Redesigning a minibinder for a bacterial antibiotic biosynthesis monooxygenase

The target is a bacterial antibiotic biosynthesis monooxygenase: MLVSAITTWEGTPAAIEQVIVGSRDAAPIHERLGARNPRLMRSFAGGDMDRVEYMIDFDSFEACGAFTDAMMADEWFQGMTAAVAAAYPDLKNCGTRFAYDAI

The starting minibinder is: MLSKKEFYELFEESQEETKGMALFFEGYFEKNGKTYEFLIVLNEGKVYAGIFDENDEAVFATTFDNTFSTAFAAFKEIEDRMN

Modelled complex:
């Protein structure tokens, strides 16, 4: 069953723009590591403008676990974590939730 | 076993230690007409994983040495053991 991992980022407008730029670089790296269909969603209307959601898909929950280990070992991830720390508290990773396509 | 509140405390502690880059995973599943929540959080090199019932009481909670693949893979076995 396809599952989606949905990571929420919260921050100042300037920090969120950095997430948008960084996600363009992250997406092909995440695809190389086994994630599918990476996309970053920002509210167009009726939502919180200081939050974005980065979404990636997997064939199973187990595949997401393997991806997470591989991502954490990747050099790009370590550079990204340093950039997030430098922007703290203006930028935070709010966690990842899982969803599936119910139709 | 760790409580759901303690899992969120581990998440907040990790946020402060990593300066905003805590790894925290959550989701829901249904078994026998009941809804359960799972939480997975990395804190100080350990991956904590727990399953909580509708009353936020832990059905299962354990740790894995710094590997998410093992934590995520164990989820199915834990689900199969629940009645």
């Amino acid at each position: 069953m396809l599952v989606s991992a949905i990571t929420t980022w919260e921050g100042t407008p300037a920090a969120i723009e950095q997430v948008i730029v960084g996600s363009r670089d992250a997406a092909p790296i995440h695809e190389r590591l086994g994630a599918r269909n990476p996309r970053l969603m920002r509210s167009f209307a009726g939502g919180d403008m200081d939050r974005v959601e980065y979404m990636i898909d997997f064939d199973s929950f187990e595949a997401c676990g393997a991806f997470t280990d591989a991502m954490m070992a990747d050099e790009w991830f370590q550079g990204m974590t340093a950039a997030v720390a430098a922007a703290y508290p203006d930028l935070k990773n709010c966690g990842t939730r899982f969803a599936y396509d119910a139709i | 076993m760790l409580s759901k509140k303690e899992f969120y405390e581990l998440f907040e502690e990790s946020q402060e230690e990593t300066k905003g880059m805590a790894l925290f995973f959550e989701g829901y599943f249904e078994k026998n007409g009941k809804t359960y929540e799972f939480l997975i959080v990395l804190n100080e090199g350990k991956v904590y994983a727990g399953i909580f019932d509708e009353n936020d009481e832990a059905v299962f909670a354990t740790t894995f040495d710094n590997t998410f693949s093992t934590a995520f893979a164990a989820f199915k076995e834990i689900e199969d053991r629940m009645n």

All structures and binding effects described here are computed, not measured.

What does the replacement F11H do in the binder's first helix? Prediction: binding is about unchanged. Phenylalanine rests against target C94, while histidine only grazes N93 and C94, suggesting that this packing matters little. The starting design remains the template, the best design so far on which each candidate is built.

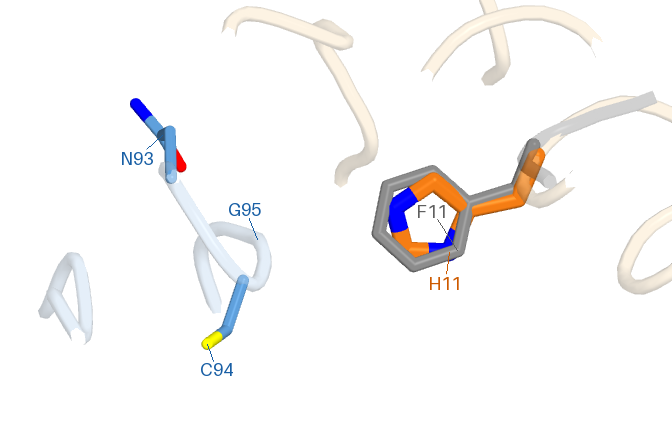
F11H near target N93, C94 and G95, with the old side chain gray, the new one orange and target residues blue. The close-ups each come from a single predicted structure, whose polar contacts are dashed; only those that persist from model to model count as bonds in the text.

How do Q15E and Y28E fare together? Prediction: they strengthen binding, and both enter the template. Binder position 15 gives up a hydrogen bond to the backbone of target N93, while position 28, in the first strand, begins to brush target Y100. Binder L42 also gains contact with target M72. These shifts do not clearly explain the gain.

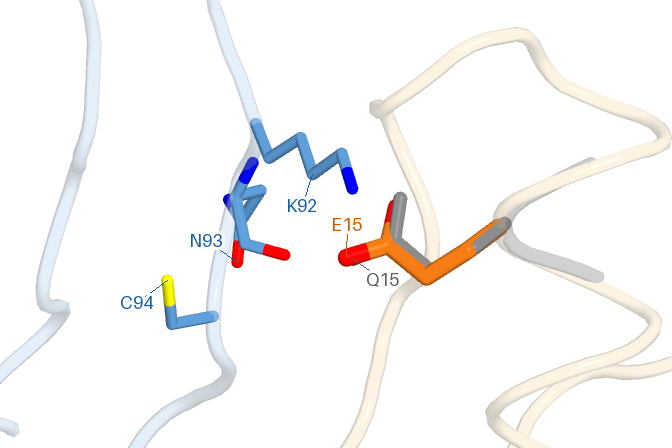
Q15E beside target K92, N93 and C94.

What about F38V in the second strand? Prediction: it weakens binding and is dropped. The phenylalanine ring lies against target F61 and F98, whereas valine makes no lasting contact, probably because it is too short to reach this aromatic patch.

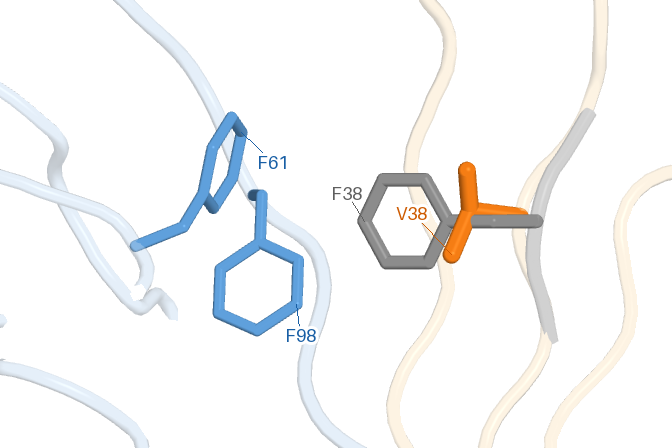
F38V with target F61 and F98.

What happens with K19W and L42W? Prediction: the candidate ranks far worse. In the template, loop residue K19 lies against target A85 and Y88, and L42 meets target M72. With the tryptophans, the binder cannot be placed reliably. Crowding by either large ring is a possible cause.

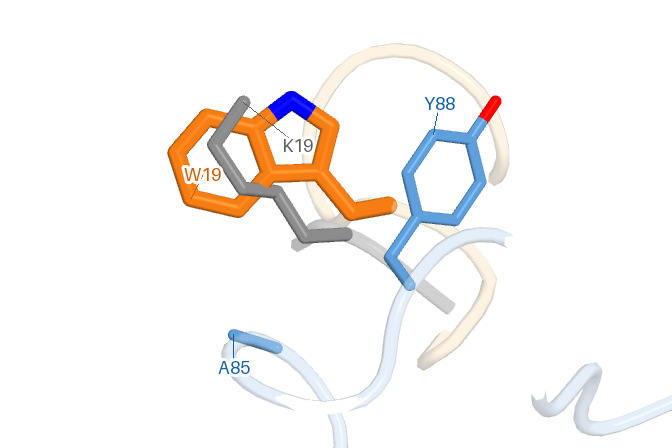
K19W near target A85 and Y88.

How does the loop pair K19G and S69P perform? Prediction: it is neutral, so the template stays. Glycine barely reaches target A85 and Y88, and proline loses serine's hydrogen bonds to target D69. Binder F68 also lets go, but binder T70 now meets target D69, and binder A71 meets target G65 and T68.

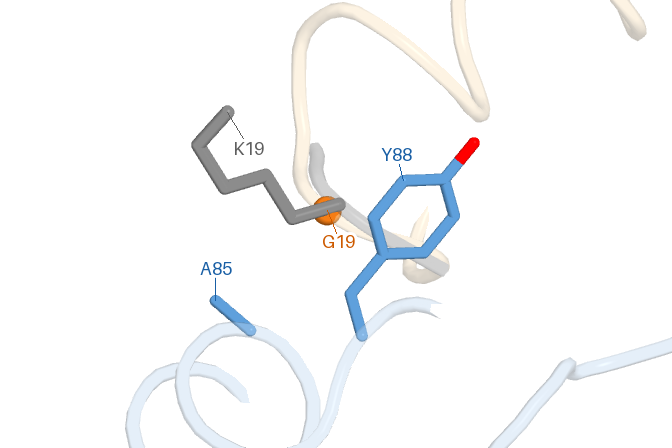
K19G, from the paired candidate, with target A85 and Y88.

And K19G alone? Prediction: it diminishes binding. Lysine's long carbon chain can pack against target A85 and Y88, and glycine has no side chain to offer them. S69P therefore appears to offset this loss in the previous candidate.

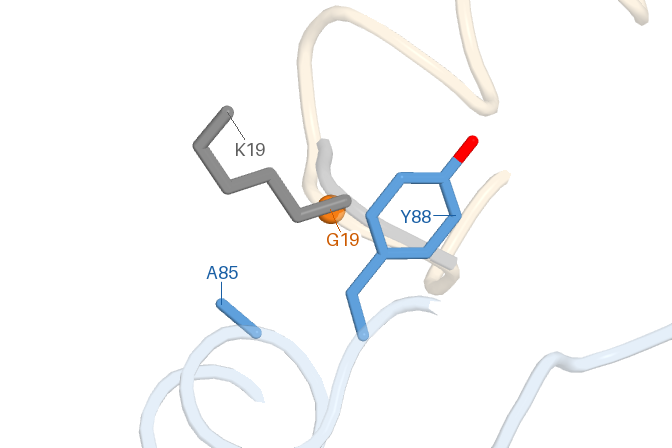
K19G on its own, with target A85 and Y88.

What does A71F do in the second helix? Prediction: it boosts binding and joins the template. Alanine has no stable contact, but phenylalanine covers target G65, T68 and M72, and its backbone hydrogen-bonds to D69. The target's glycine probably leaves room for a ring on that helix face. Nearby, binder F68 loses contacts, while binder F72 gains target E62, A66 and D69.

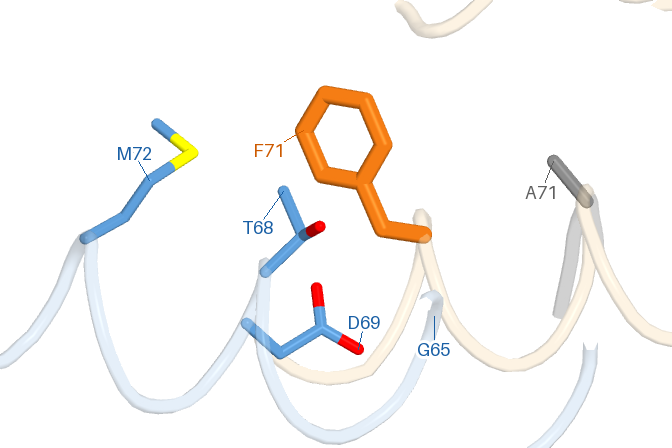
A71F with target G65, T68, D69 and M72, the old binder laid onto the new pose.

What about its neighbor, F72K? Prediction: the replacement is favorable and is carried forward. Lysine keeps the same packing against target E62 and A66 and the same backbone hydrogen bond to D69, so the contacts alone give no reason. A polar side chain may suit these acidic surroundings better than an oily ring.

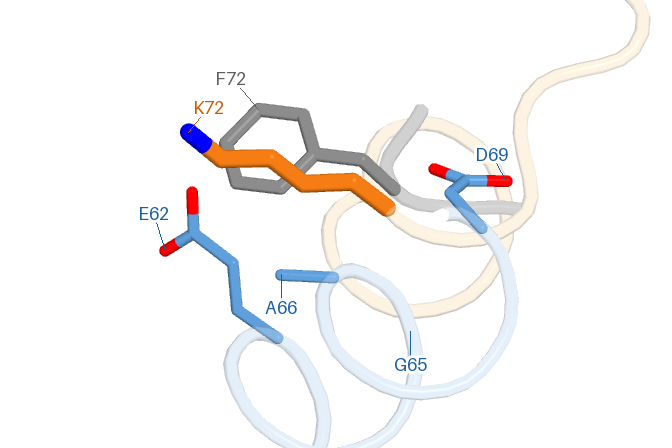
F72K among target E62, G65, A66 and D69.

How does E26L affect the first strand? Prediction: binding holds level, and E26 stays. Leucine preserves the backbone hydrogen bonds to target T96 and F98 and the packing against R97. Strand pairing uses main-chain atoms, which may explain the tolerance.

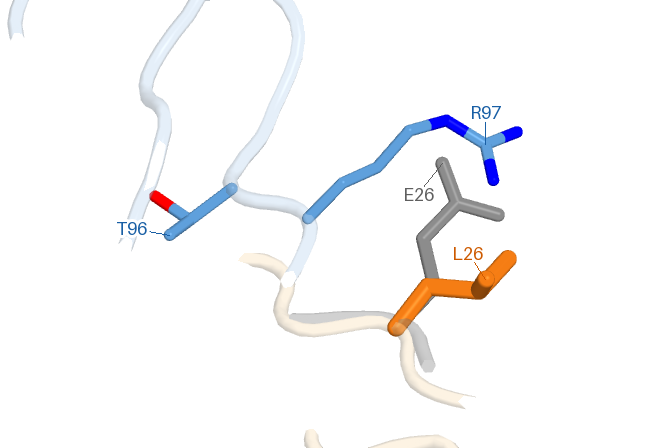
E26L beside target T96 and R97.

What comes of M21F with K72R? Prediction: there is no appreciable change, and neither is kept. Phenylalanine occupies methionine's largely hydrophobic site among target W9, F77, M80, T81 and V84, and also reaches N93. Arginine adds a salt bridge to target E62. Extra contacts need not bring a better rank.

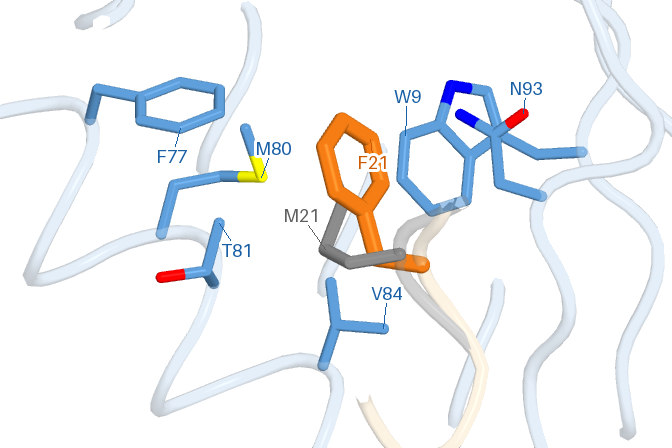
M21F among target W9, F77, M80, T81, V84 and N93.

What if F11R is combined with V47I? Prediction: binding weakens sharply, and no dependable pose emerges. In the template, F11 touches target C94, while V47, in the third strand, has no stable target contact. The new charge or a disturbed binder fold could be responsible.

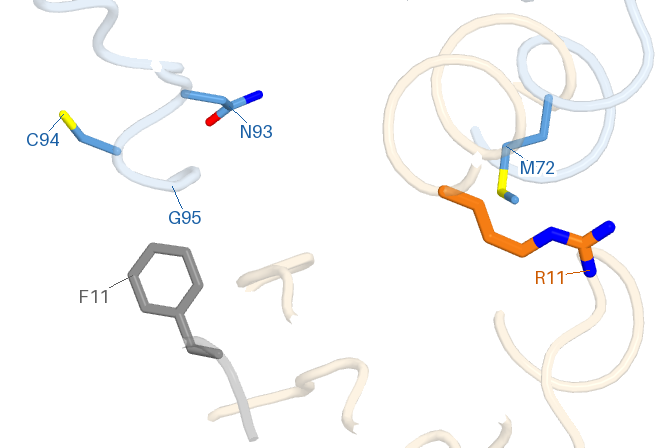
F11R with target M72, N93, C94 and G95, the candidate laid onto the template's pose.

How do T18S and K19I fare? Prediction: the pair is expected to hurt. Serine loses threonine's faint touch on target A85, while isoleucine still meets A85 and Y88. Binder F11 leaves target C94 and binder M21 gains target N93, but none of this clearly accounts for the decline.

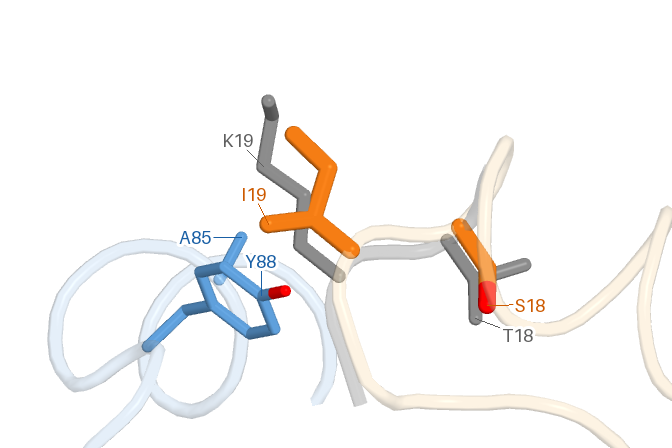
K19I and T18S near target A85 and Y88.

What does E28L do? Prediction: the candidate ranks about the same, so E28 remains. In the current template, that residue has a backbone hydrogen bond to target Y100. Leucine makes no persistent contact, suggesting that the bond is dispensable.

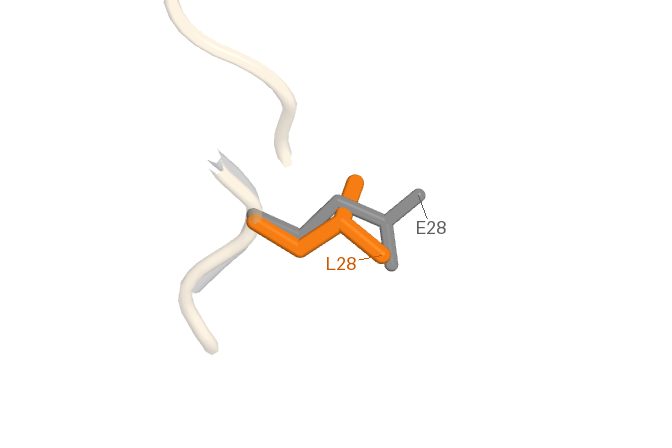
E28L, with no target residue close enough to draw.

What about L42F with F75K? Prediction: the combination is strongly unfavorable. Binder position 42 still meets target M72. At position 75, lysine keeps target F61 and G65 and hydrogen-bonds to the F61 backbone, but loses F98. Binder F71 also loses target M72 and D69. A broken aromatic cluster is a plausible cause, though the larger ring at 42 may contribute.

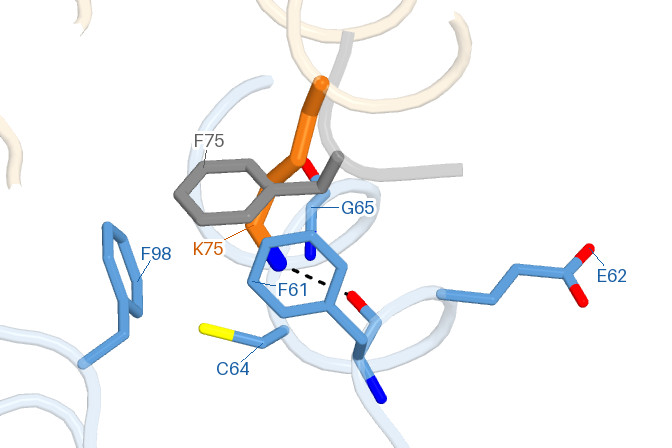
F75K among target F61, E62, C64, G65 and F98.

How does the binder's loop respond to G20T? Prediction: binding is diminished. Glycine pairs backbone to backbone with target N93, whereas threonine leans on V84 and A85. Binder M21 takes over bonding to N93, and binder K19 loses target A85 and Y88. The loop may need glycine's flexibility to hold its shape.

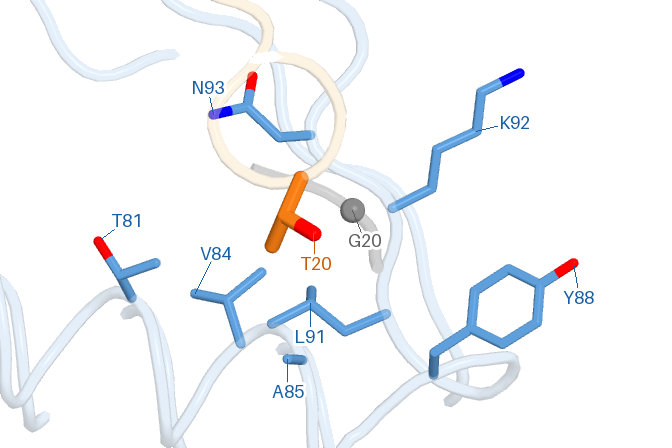
G20T with surrounding target residues, including V84, A85, Y88 and N93.

What happens with E26N? Prediction: the effect is neutral, leaving the template as it is. Asparagine retains the pairing with target T96 and F98 and the contact with R97, and adds a hydrogen bond to the T96 backbone. As with leucine, the main chain seems to do the work.

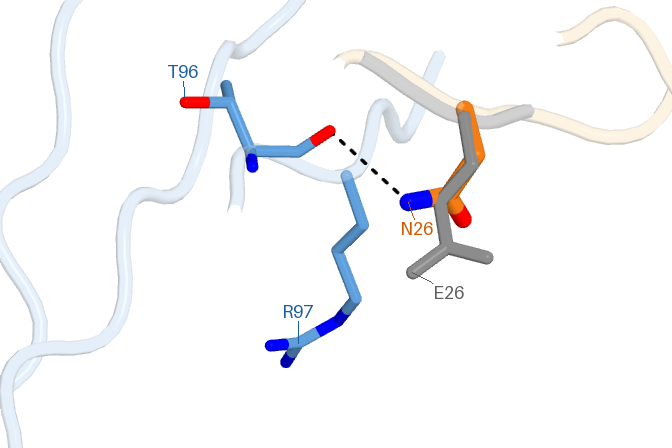
E26N beside target T96 and R97.

How do F24L and F25L perform in the same strand? Prediction: they greatly weaken binding. Binder L24 keeps its backbone bond to target T96 but loses the packing on G95, while binder L25 still touches target T96 and F98. Flat rings may cover this surface, or support the binder's fold, better than leucines, though the two replacements cannot be judged separately.

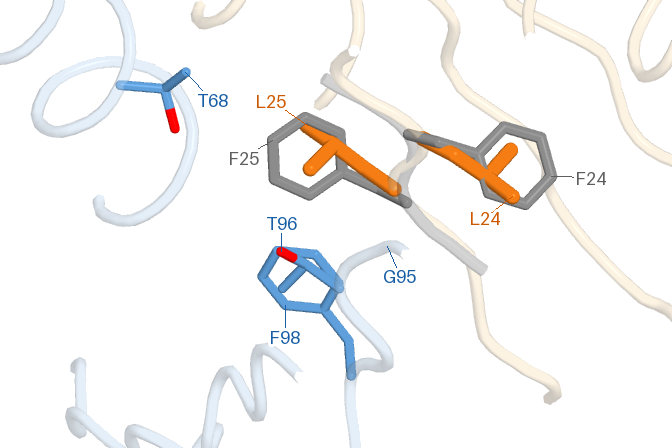
F24L and F25L with target T68, G95, T96 and F98.

What does K76I do in the second helix? Prediction: it makes no real difference and is not adopted. Either side chain rests against target E62, and the candidate's new salt bridge between binder K72 and that glutamate brings no net benefit.

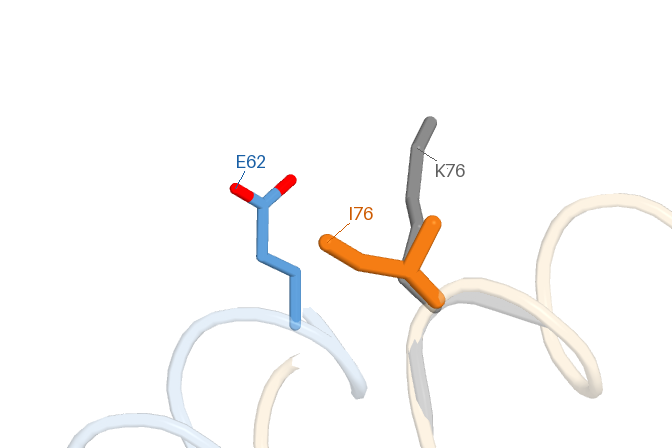
K76I next to target E62.

What about the charge reversals E44K and K72E? Prediction: the rank is essentially unchanged, and the template stands. Binder position 44 has no stable target contact either way. Binder E72 keeps target A66 and the backbone bond to D69, despite sitting near the like charges of E62 and D69. Unless E44K compensates, the earlier gain from F72K probably does not depend on positive charge.

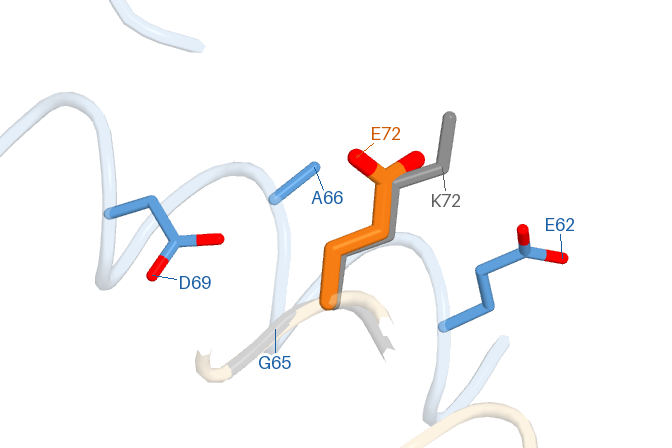
K72E among target E62, G65, A66 and D69.

The best design carries Q15E, Y28E, A71F and F72K. It has a confidently modelled interface and is predicted to bind far better than the starting design.

Its sequence is: MLSKKEFYELFEESEEETKGMALFFEGEFEKNGKTYEFLIVLNEGKVYAGIFDENDEAVFATTFDNTFSTFKAAFKEIEDRMN

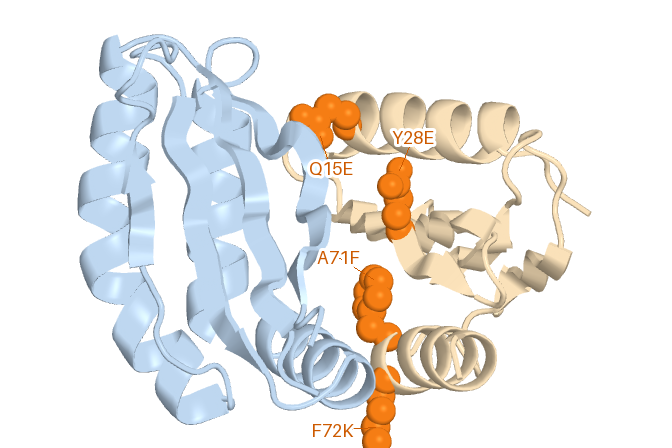
The final complex, with the target pale blue, the binder pale orange and side chains that differ from the start as orange spheres.

The predictions favor a binder that pairs its first strand with target T96 and F98 and surrounds that pairing with hydrophobic packing. On the binder, this means rings at 24 and 25, F38 and F75 against target F61 and F98, and F71 over target G65, T68 and M72. The evidence is clearest for F38 and F71, each tested alone. The binder's loop does well with K19 along target A85 and Y88, glycine at 20, and a large hydrophobic residue at 21. Binder position 72 appears to prefer a polar side chain to phenylalanine, while 26, 28 and 76 tolerate change.

The predictions argue against shrinking binder F38, stripping the side chain from K19 alone, or putting threonine at 20. The pairs most worth avoiding are tryptophans at 19 and 42, leucines at 24 and 25, F11R with V47I, and L42F with F75K.